# Mutating a nanobody against ParE

The target is the plasmid stabilization system protein ParE from Burkholderia.

Target sequence: MTPAPYRVVFSPEAVDQLSELEARIAARGAPVTAQRYVDAIVTFCEQLDRFPQRGVPREDLLVGLRLTHYRGSTVIAYRITEEQVAVLGIYHGGQDYAADFQSSIDD

Starting nanobody, numbered sequentially along the chain: QVKLQESGGGLVQPGGSLRLSCASSVPRLLTLYMGWYRQAPGKQRELVAGINKDGSTNYADSVKGRFTISRDDAKNTVFLQMNSLTTEDTAVYYCNARANYYRSGIQYWGQGTQVTVSS

Folding the sequences together gives this model.
Amino acid sequence: MTPAPYRVVFSPEAVDQLSELEARIAARGAPVTAQRYVDAIVTFCEQLDRFPQRGVPREDLLVGLRLTHYRGSTVIAYRITEEQVAVLGIYHGGQDYAADFQSSIDD
Amino acid sequence: QVKLQESGGGLVQPGGSLRLSCASSVPRLLTLYMGWYRQAPGKQRELVAGINKDGSTNYADSVKGRFTISRDDAKNTVFLQMNSLTTEDTAVYYCNARANYYRSGIQYWGQGTQVTVSS
């Protein structure tokens, strides 16, 4: 019996980060290229619906946190619950994702 | 911060037409639904038209046959073509989007654009 897939959902913060990334890429060239790049990241995140435990646990940053990488330079921070994979953050080259969790994780 | 920006409102004579635009910075693949609502003075906000991620549309009975919602995915923009306008269509029109969010969907609202139908 194949396990039921998780529902992949995004936090408001992750939506903001993807919007900002798209705008930054569009400003450098082609908005269609920026949209395709962000679409690819979203599609990759949605593939976490199966076998989401494959990401690296980072309980030191936040209880239940896992990290995975898209194409080496993009870090995807997420958490697994009973029926959901919650994408909490999308970080691209040069961003310090650990600072976001260490400075504001009391919540 | 602002995710939805409306444009295209204004003053028009009865029988005239307007086309509203709503530019979205919500990533398109995360958008489940976009729609137009309107609110006339002293009235509750009401749905005018909506478009789902799969492209299916819905309309309020009062606008069927006169208004058309459409989407341009490349521009991440939704349009409302309003034809055969009457004074009953005078209102502030708001763009709305629902995005994928754990536990419940998140709604974004634009600031609104005034449509005035007057002779």
């Amino acid at each position: 019996m194949t396990p039921a897939p998780y529902r992949v959902v995004f936090s408001p913060e992750a939506v903001d980060q993807l919007s900002e990334l798209e705008a930054r890429i569009a400003a450098r060239g082609a908005p269609v290229t920026a949209q395709r790049y962000v679409d690819a990241i979203v599609t990759f995140c949605e593939q976490l619906d199966r076998f989401p435990q494959r990401g690296v646990p980072r309980e030191d940053l936040l209880v239940g946190l896992r990290l995975t990488h898209y194409r080496g330079s993009t870090v995807i921070a997420y958490r697994i619950t009973e029926e959901q994979v919650a994408v909490l953050g999308i970080y691209h080259g040069g961003q310090d994702y650990a600072a976001d969790f260490q400075s504001s994780i009391d919540d | 911060q602002v995710k939805l920006q409306e444009s295209g409102g204004g003053l028009v004579q009865p029988g005239g037409s307007l086309r509203l635009s709503c530019a979205s910075s919500v990533p398109r693949l995360l958008t489940l639904y976009m729609g137009w609502y309107r609110q006339a003075p002293g009235k509750q906000r009401e749905l005018v038209a909506g478009i789902n991620k799969d492209g299916s549309t819905n309309y309020a009975d009062s606008v069927k046959g006169r208004f058309t919602i459409s989407r341009d995915d490349a521009k991440n923009t939704v349009f409302l073509q309003m034809n055969s306008l009457t004074t009953e269509d005078t209102a502030v029109y708001y763009c709305n989007a629902r995005a994928n969010y754990y536990r419940s969907g998140i709604q974004y609202w634009g600031q609104g654009t005034q449509v005035t139908v007057s002779s």

All structures and binding outcomes described here are computed predictions, not measurements.

## L29S and R103D

The first candidate replaces the binder's Leu29, which lies in CDR1 against ParE Asp39 and Val42, and Arg103, a CDR3 residue with no steady target contact. Carrying L29S and R103D, the nanobody is predicted to bind better than the starting design, and it becomes the current lead.

Ser29 keeps both neighbors and hydrogen-bonds to Asp39, while Asp103 finds no steady partner. In the framework, the Ala74 backbone gains a hydrogen bond to ParE Gln35, and Lys3 loses its salt bridge to ParE Asp16. A hydroxyl plausibly suits the nearby carboxylate, but neither mutation can be credited alone.

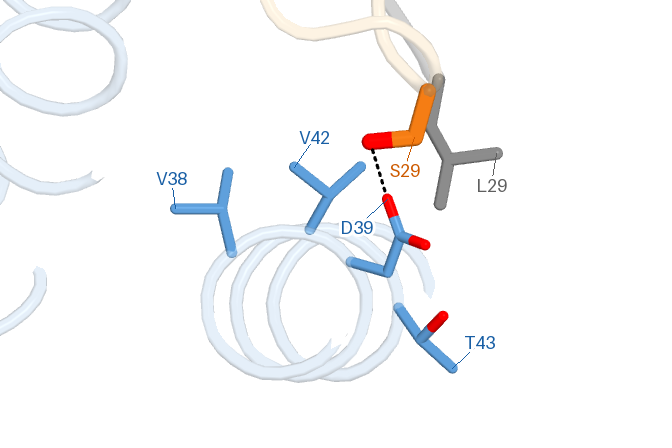
L29S, with the old side chain in gray, the new in orange, and ParE residues including Asp39 and Val42 in blue. The close-ups each come from a single predicted structure, whose polar contacts are dashed; some don't hold up in repeat predictions, and the text doesn't count them.

## Y102S

In CDR3, Tyr102 lies along ParE Val9 through Pro12 and makes a backbone-to-backbone hydrogen bond with Phe10. With Y102S in place, predicted binding is about the same, and the lead stands.

Ser102 retains only the Val9 contact and the backbone bond, suggesting that the ring is dispensable.

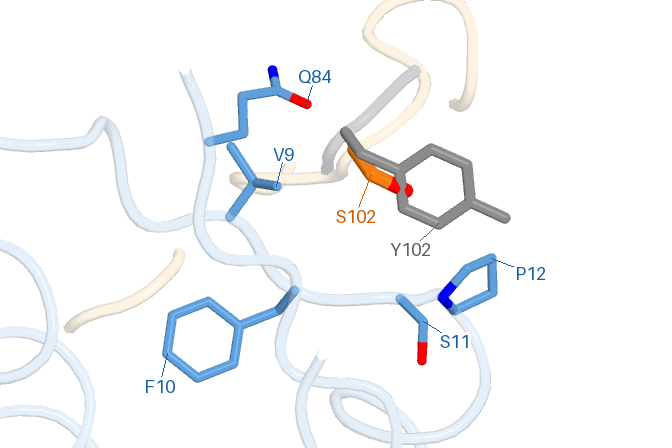
Y102S beside ParE Val9, Phe10, Ser11 and Pro12.

## N100L and Y102S

This candidate pairs the same serine with a mutation of CDR3 Asn100, which hydrogen-bonds to the backbone of ParE Val8 and Phe10. By the model's reckoning, the variant is a weaker binder than the current lead.

Leu100 rests against Phe10 but forms neither bond, the Ser102 backbone bonds to ParE Arg7 instead of Phe10, and binder Tyr101 leaves ParE Val15. Since Y102S alone is neutral, the likely cause is leucine, whose side chain cannot hydrogen-bond to the target strand.

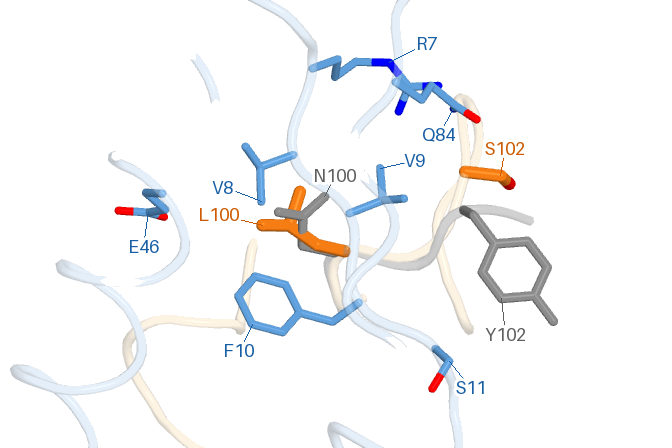
N100L and Y102S beside ParE Arg7, Val8, Val9 and Phe10.

## R28Q

Arg28 of CDR1 grips a ParE helix, lying against Gln35, hydrogen-bonding to it and forming a salt bridge with Asp39. Against this target, R28Q is predicted to make a far worse binder than the current lead.

Gln28 only grazes Gln35, and neighboring Ser29 loses its bond to Asp39 and its contact with ParE Val42. The long, charged arginine probably holds this stretch of loop in place.

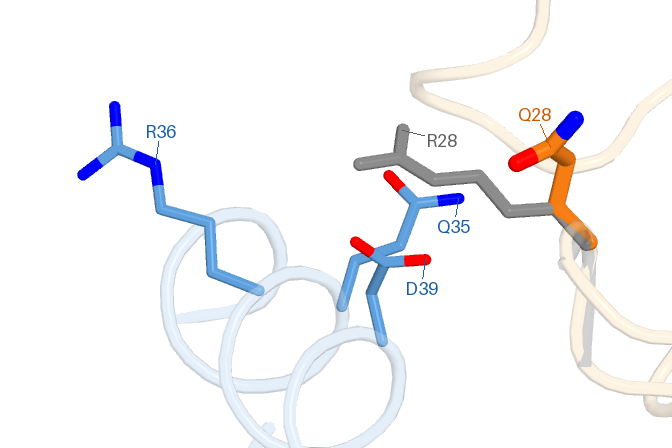
R28Q near ParE Gln35, Arg36 and Asp39.

## L30F and Y102S

Here Y102S accompanies a mutation of CDR1 Leu30, which nestles among ParE Phe10, Val15 and Val42. Computationally, the candidate binds far less favorably than the current lead.

The model cannot place it reliably, so there are no new contacts to interpret. Because Y102S is tolerated alone, suspicion falls on Phe30, whose rigid ring may not fit this hydrophobic patch.

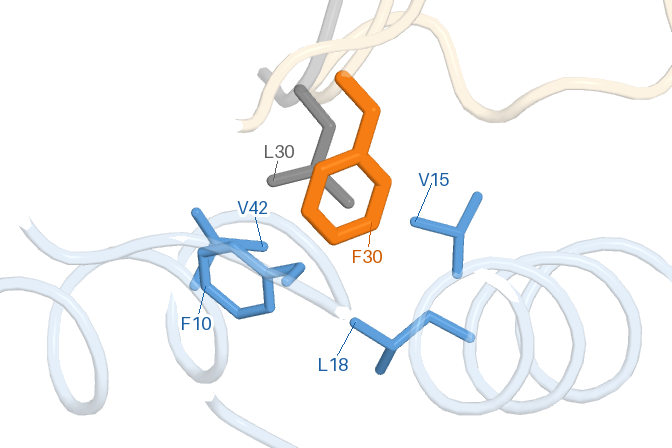
L30F among ParE Phe10, Val15, Leu18 and Val42.

## R28H and Y102I

These mutations replace Arg28, the partner of ParE Gln35 and Asp39, and Tyr102, which covers ParE Val9 through Pro12. As a result, predicted affinity decreases relative to the current lead.

His28 still touches Gln35 but lacks the hydrogen bond and salt bridge, and binder Ala74 also loses its bond to Gln35. Ile102 keeps the backbone bond and much of the packing, and reaches ParE Ala86. The short, mostly neutral histidine is the likelier cause, given R28Q, although this pair does not isolate it.

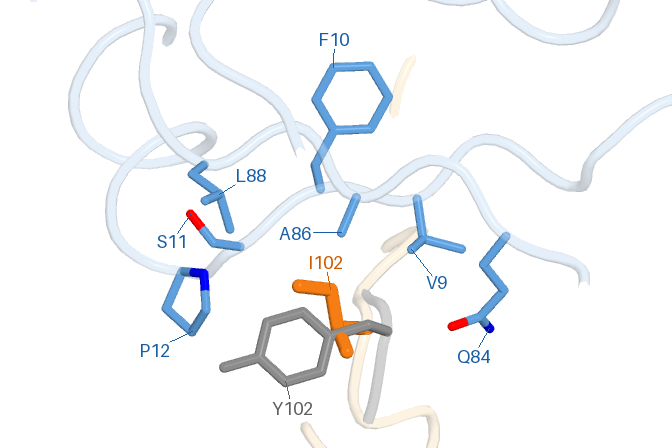
Y102I beside ParE Val9, Phe10, Ser11 and Ala86.

## P27V

Pro27 of CDR1 sits against the helical ParE residues Leu18, Ser19 and Val38. Carrying P27V, the nanobody is predicted to bind far worse than the current lead.

No dependable bound structure emerges to explain this. Valine is also small and nonpolar, so what matters may be proline's ring and the restraint it places on the backbone.

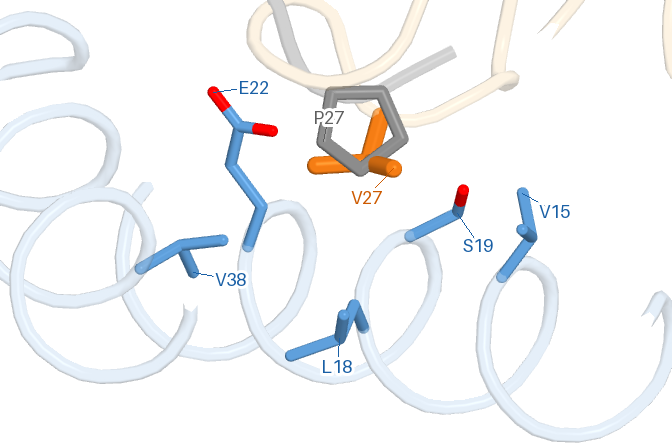
P27V near ParE Leu18, Ser19 and Val38.

## N100I

The binder's Asn100, bonded to the backbone of ParE Val8 and Phe10, is now mutated alone. By the model's reckoning, the N100I variant is a weaker binder than the current lead.

Ile100 touches ParE Val9 but loses both bonds. Binder Tyr101 again leaves ParE Val15, while the Tyr102 backbone gains a bond to ParE Gln84. As with leucine, nonpolar contact seems a poor substitute for the amide's hydrogen bonding.

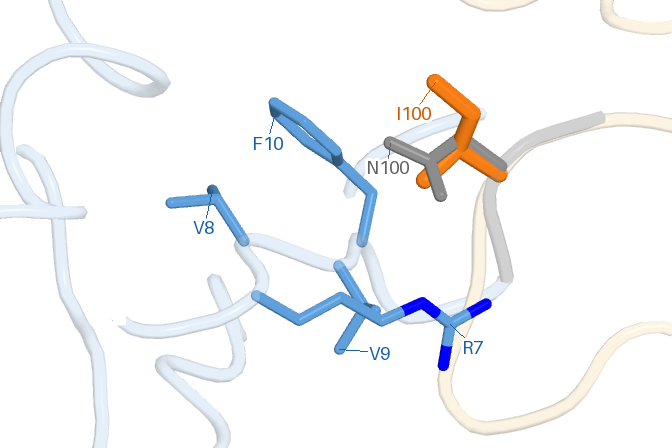
N100I beside ParE Val8, Val9 and Phe10.

## Y101S

Tyr101 of CDR3 leans on ParE Ser11, Pro12 and Val15. Against this target, Y101S is predicted to make a better binder, and the mutation joins the current lead.

Ser101 trades that packing for a hydrogen bond to the backbone of ParE Phe10, and binder Asp103 gains one to ParE Gln84. A small polar side chain probably suits the target backbone here better than a bulky ring.

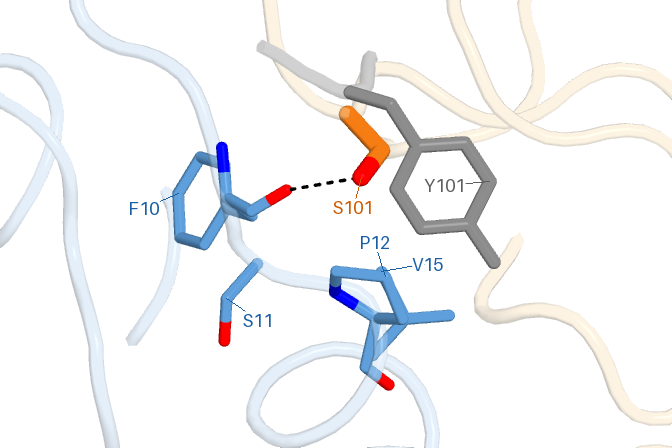
Y101S beside ParE Phe10, Ser11, Pro12 and Val15.

## Y102W

In the new lead, Tyr102 contacts only ParE Ser11 and Pro12. With Y102W in place, the nanobody is expected to bind about as well, so the lead is retained.

Trp102 adds contacts with ParE Val9, Phe10, Ala86 and Leu88, and a backbone bond to Phe10. The contacts do not explain why this broader coverage brings no gain.

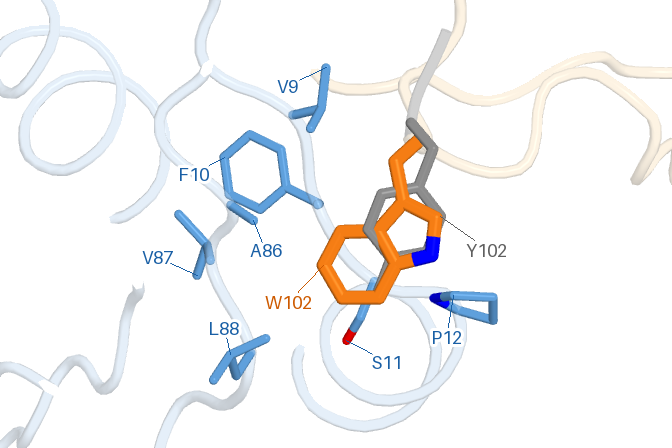
Y102W near ParE Val9 through Pro12, Ala86 and Leu88.

## S29R

The binder's Ser29 hydrogen-bonds to ParE Asp39 and touches Val42. Computationally, the S29R candidate binds comparably to the current lead, and serine stays.

Arg29 lies against both residues, hydrogen-bonds to the Asp39 backbone and ParE Thr43, and forms a salt bridge with ParE Glu46. The cost of ordering and desolvating a flexible, charged side chain may cancel these gains.

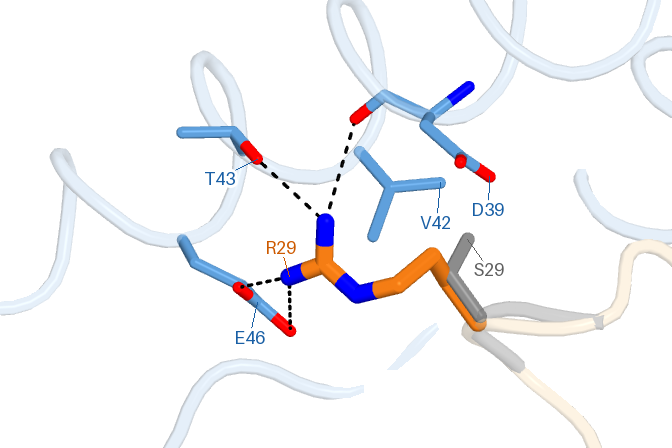
S29R along ParE Asp39, Val42, Thr43 and Glu46.

## Y102F

This mutation removes the hydroxyl from the binder's Tyr102, which rests on ParE Ser11 and Pro12. After Y102F, predicted affinity holds, and the lead is unchanged.

Phe102 also reaches ParE Val9, Phe10 and Ala86. As with tryptophan, extra packing here appears to count for little.

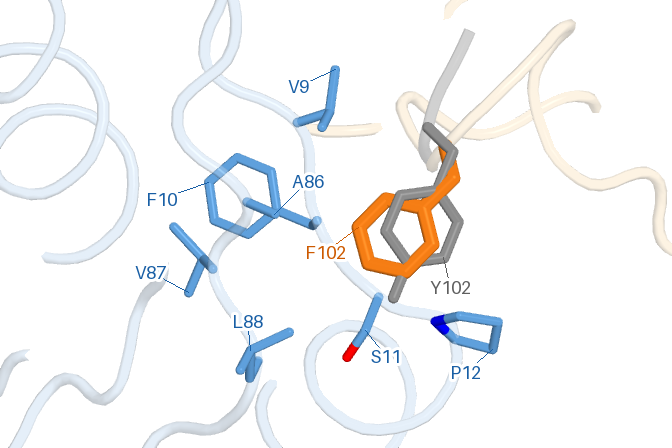
Y102F near ParE Val9 through Pro12 and Ala86.

## S29A

This candidate removes the hydroxyl through which binder Ser29, beside ParE Val42, bonds to Asp39. Carrying S29A, the nanobody is predicted to bind like the current lead, which is kept.

Ala29 touches both target residues without the hydrogen bond. That bond therefore seems dispensable, which cautions against using it to explain the first candidate's gain.

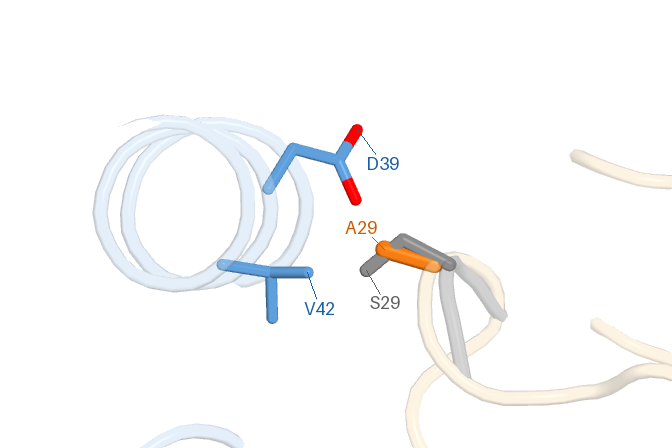
S29A beside ParE Asp39 and Val42.

## Y102S beside Ser101

The binder's Tyr102, resting on ParE Ser11 and Pro12, again becomes serine, this time next to Ser101. With Y102S in place, the nanobody is expected to bind better, and it becomes the current lead.

Ser102 touches ParE Val9 and regains the backbone bond with Phe10. Binder Asn100 also meets Val9, while Asp103 exchanges its bond to ParE Gln84 for contact with Pro12. The same mutation is neutral beside Tyr101, so its value depends on its neighbor. Perhaps the loop settles best against the strand when both residues are small.

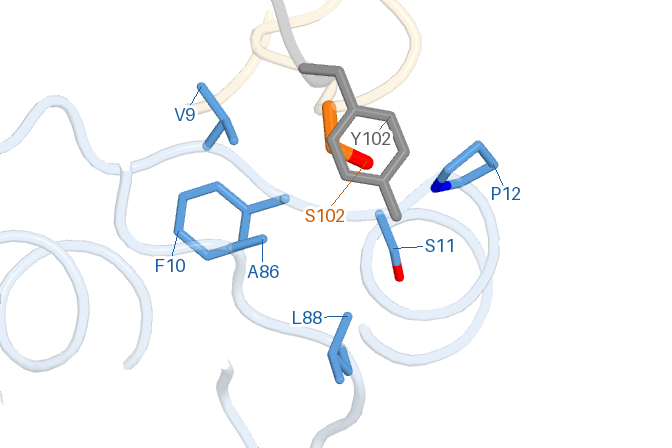
Y102S near ParE Val9, Phe10, Ser11 and Pro12.

## D103M and Y108V

Both mutations fall in CDR3, where Asp103 rests on ParE Pro12 and Tyr108 only brushes Pro12 and Val15. By the model's reckoning, this variant is a far weaker binder than the current lead.

Met103 merely grazes ParE Arg7 and Gln84, and Val108 makes no lasting contact. Binder Ser29 gains packing against ParE Asp39, but framework Gln1 and Ser25 lose hydrogen bonds to ParE Glu20 and Ser19, respectively, and Asn100 leaves ParE Val9. Such scattered losses suggest a shift of the whole nanobody, which cannot be assigned to either mutation.

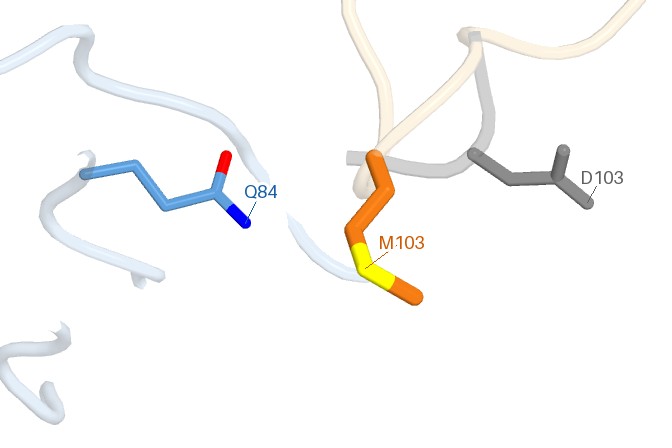
D103M near ParE Gln84, with the old binder superimposed on the new pose.

## I106R

Ile106 of CDR3 lies against ParE Pro12. Against this target, I106R is predicted to make a worse binder than the current lead.

Arg106 still touches Pro12, so the contacts do not explain the decline. A charged group may be less suited to the nonpolar proline ring.

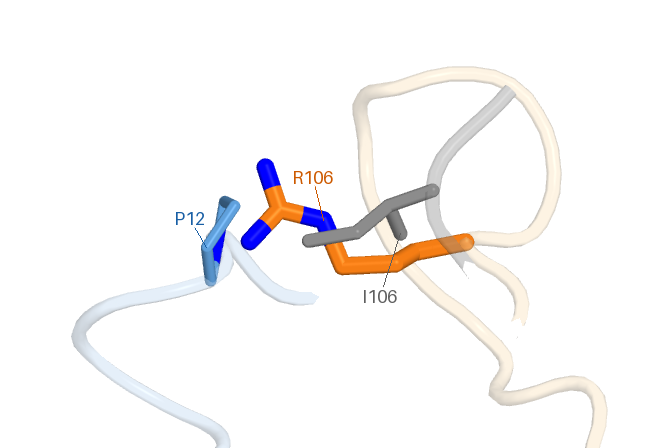
I106R beside ParE Pro12.

## S101Y and I106L

This candidate returns Ser101, bonded to the ParE Phe10 backbone, to tyrosine, and changes Ile106, on ParE Pro12, to leucine. Computationally, it binds far less favorably than the current lead.

Leu106 keeps its contact, while Tyr101 swaps the hydrogen bond for packing against ParE Ser11 and Pro12. Binder Ser102 loses its backbone bond to Phe10, and Asp103 leaves Pro12. The restored ring plausibly displaces the loop, though leucine may share the blame.

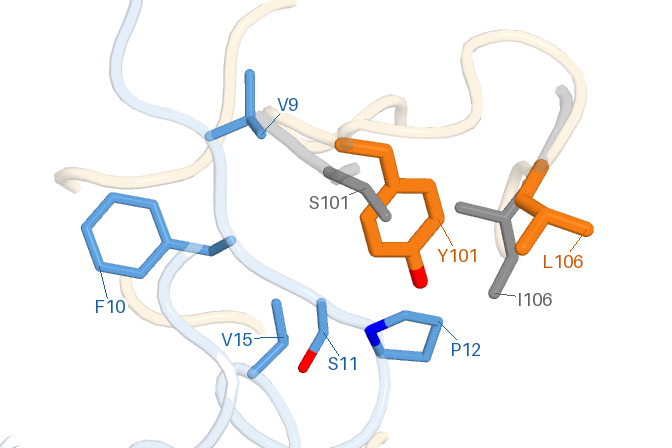
S101Y and I106L near ParE Phe10, Ser11 and Pro12.

## P27L

The binder's Pro27, seated against ParE Leu18, Ser19 and Val38, becomes leucine. As a result of P27L, predicted affinity falls far below that of the current lead.

As with valine, the model finds no reliable binding arrangement. Hydrophobicity alone apparently cannot replace proline's shape and rigidity.

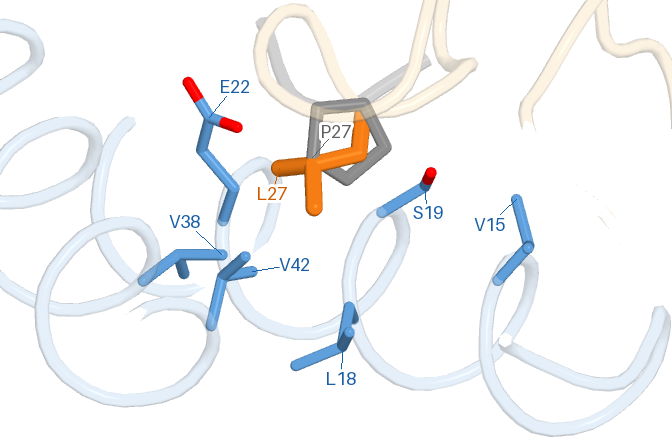
P27L near ParE Leu18, Ser19, Val38 and Val42.

## The final design

The best design carries L29S, Y101S, Y102S and R103D. It is predicted to bind far better than the starting nanobody, through a confidently modeled interface.

Final sequence: QVKLQESGGGLVQPGGSLRLSCASSVPRSLTLYMGWYRQAPGKQRELVAGINKDGSTNYADSVKGRFTISRDDAKNTVFLQMNSLTTEDTAVYYCNARANSSDSGIQYWGQGTQVTVSS

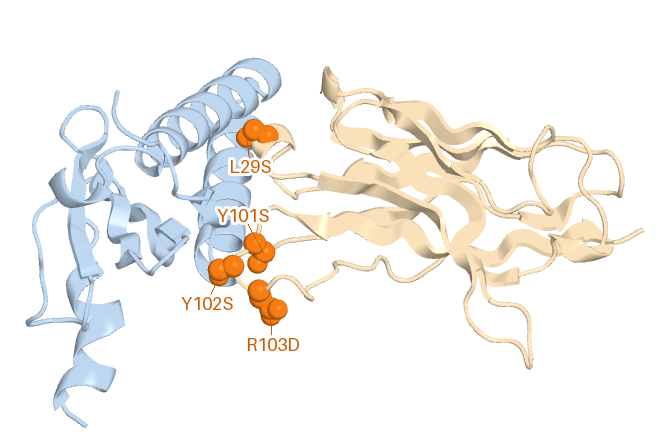
The final complex, with ParE in pale blue, the nanobody in pale orange and the mutated side chains as orange spheres.

## What ParE wants from a binder

Along the ParE helices, the predictions favor a CDR1 with rigid Pro27 against target Leu18, Ser19 and Val38, positively charged Arg28 at target Gln35 and Asp39, and aliphatic Leu30 among target Phe10, Val15 and Val42. Binder position 29 is permissive, accepting serine, alanine or arginine about equally.

Along the ParE strand from Val8 to Phe10, they favor small polar CDR3 residues that hydrogen-bond to the target backbone: Asn100, Ser101 and, once Ser101 is present, Ser102. Binder Asp103 and Ile106 complete the site against ParE Pro12, although the separate value of Asp103 is untested.

The predictions argue against replacing the binder's Pro27 or Arg28, and against phenylalanine at 30, branched nonpolar residues at 100, tyrosine at 101, arginine at 106 and the pairing of D103M with Y108V. Broader aromatic packing at 102 brings no predicted benefit, so a close fit to the strand's backbone appears to matter more than covering its surface.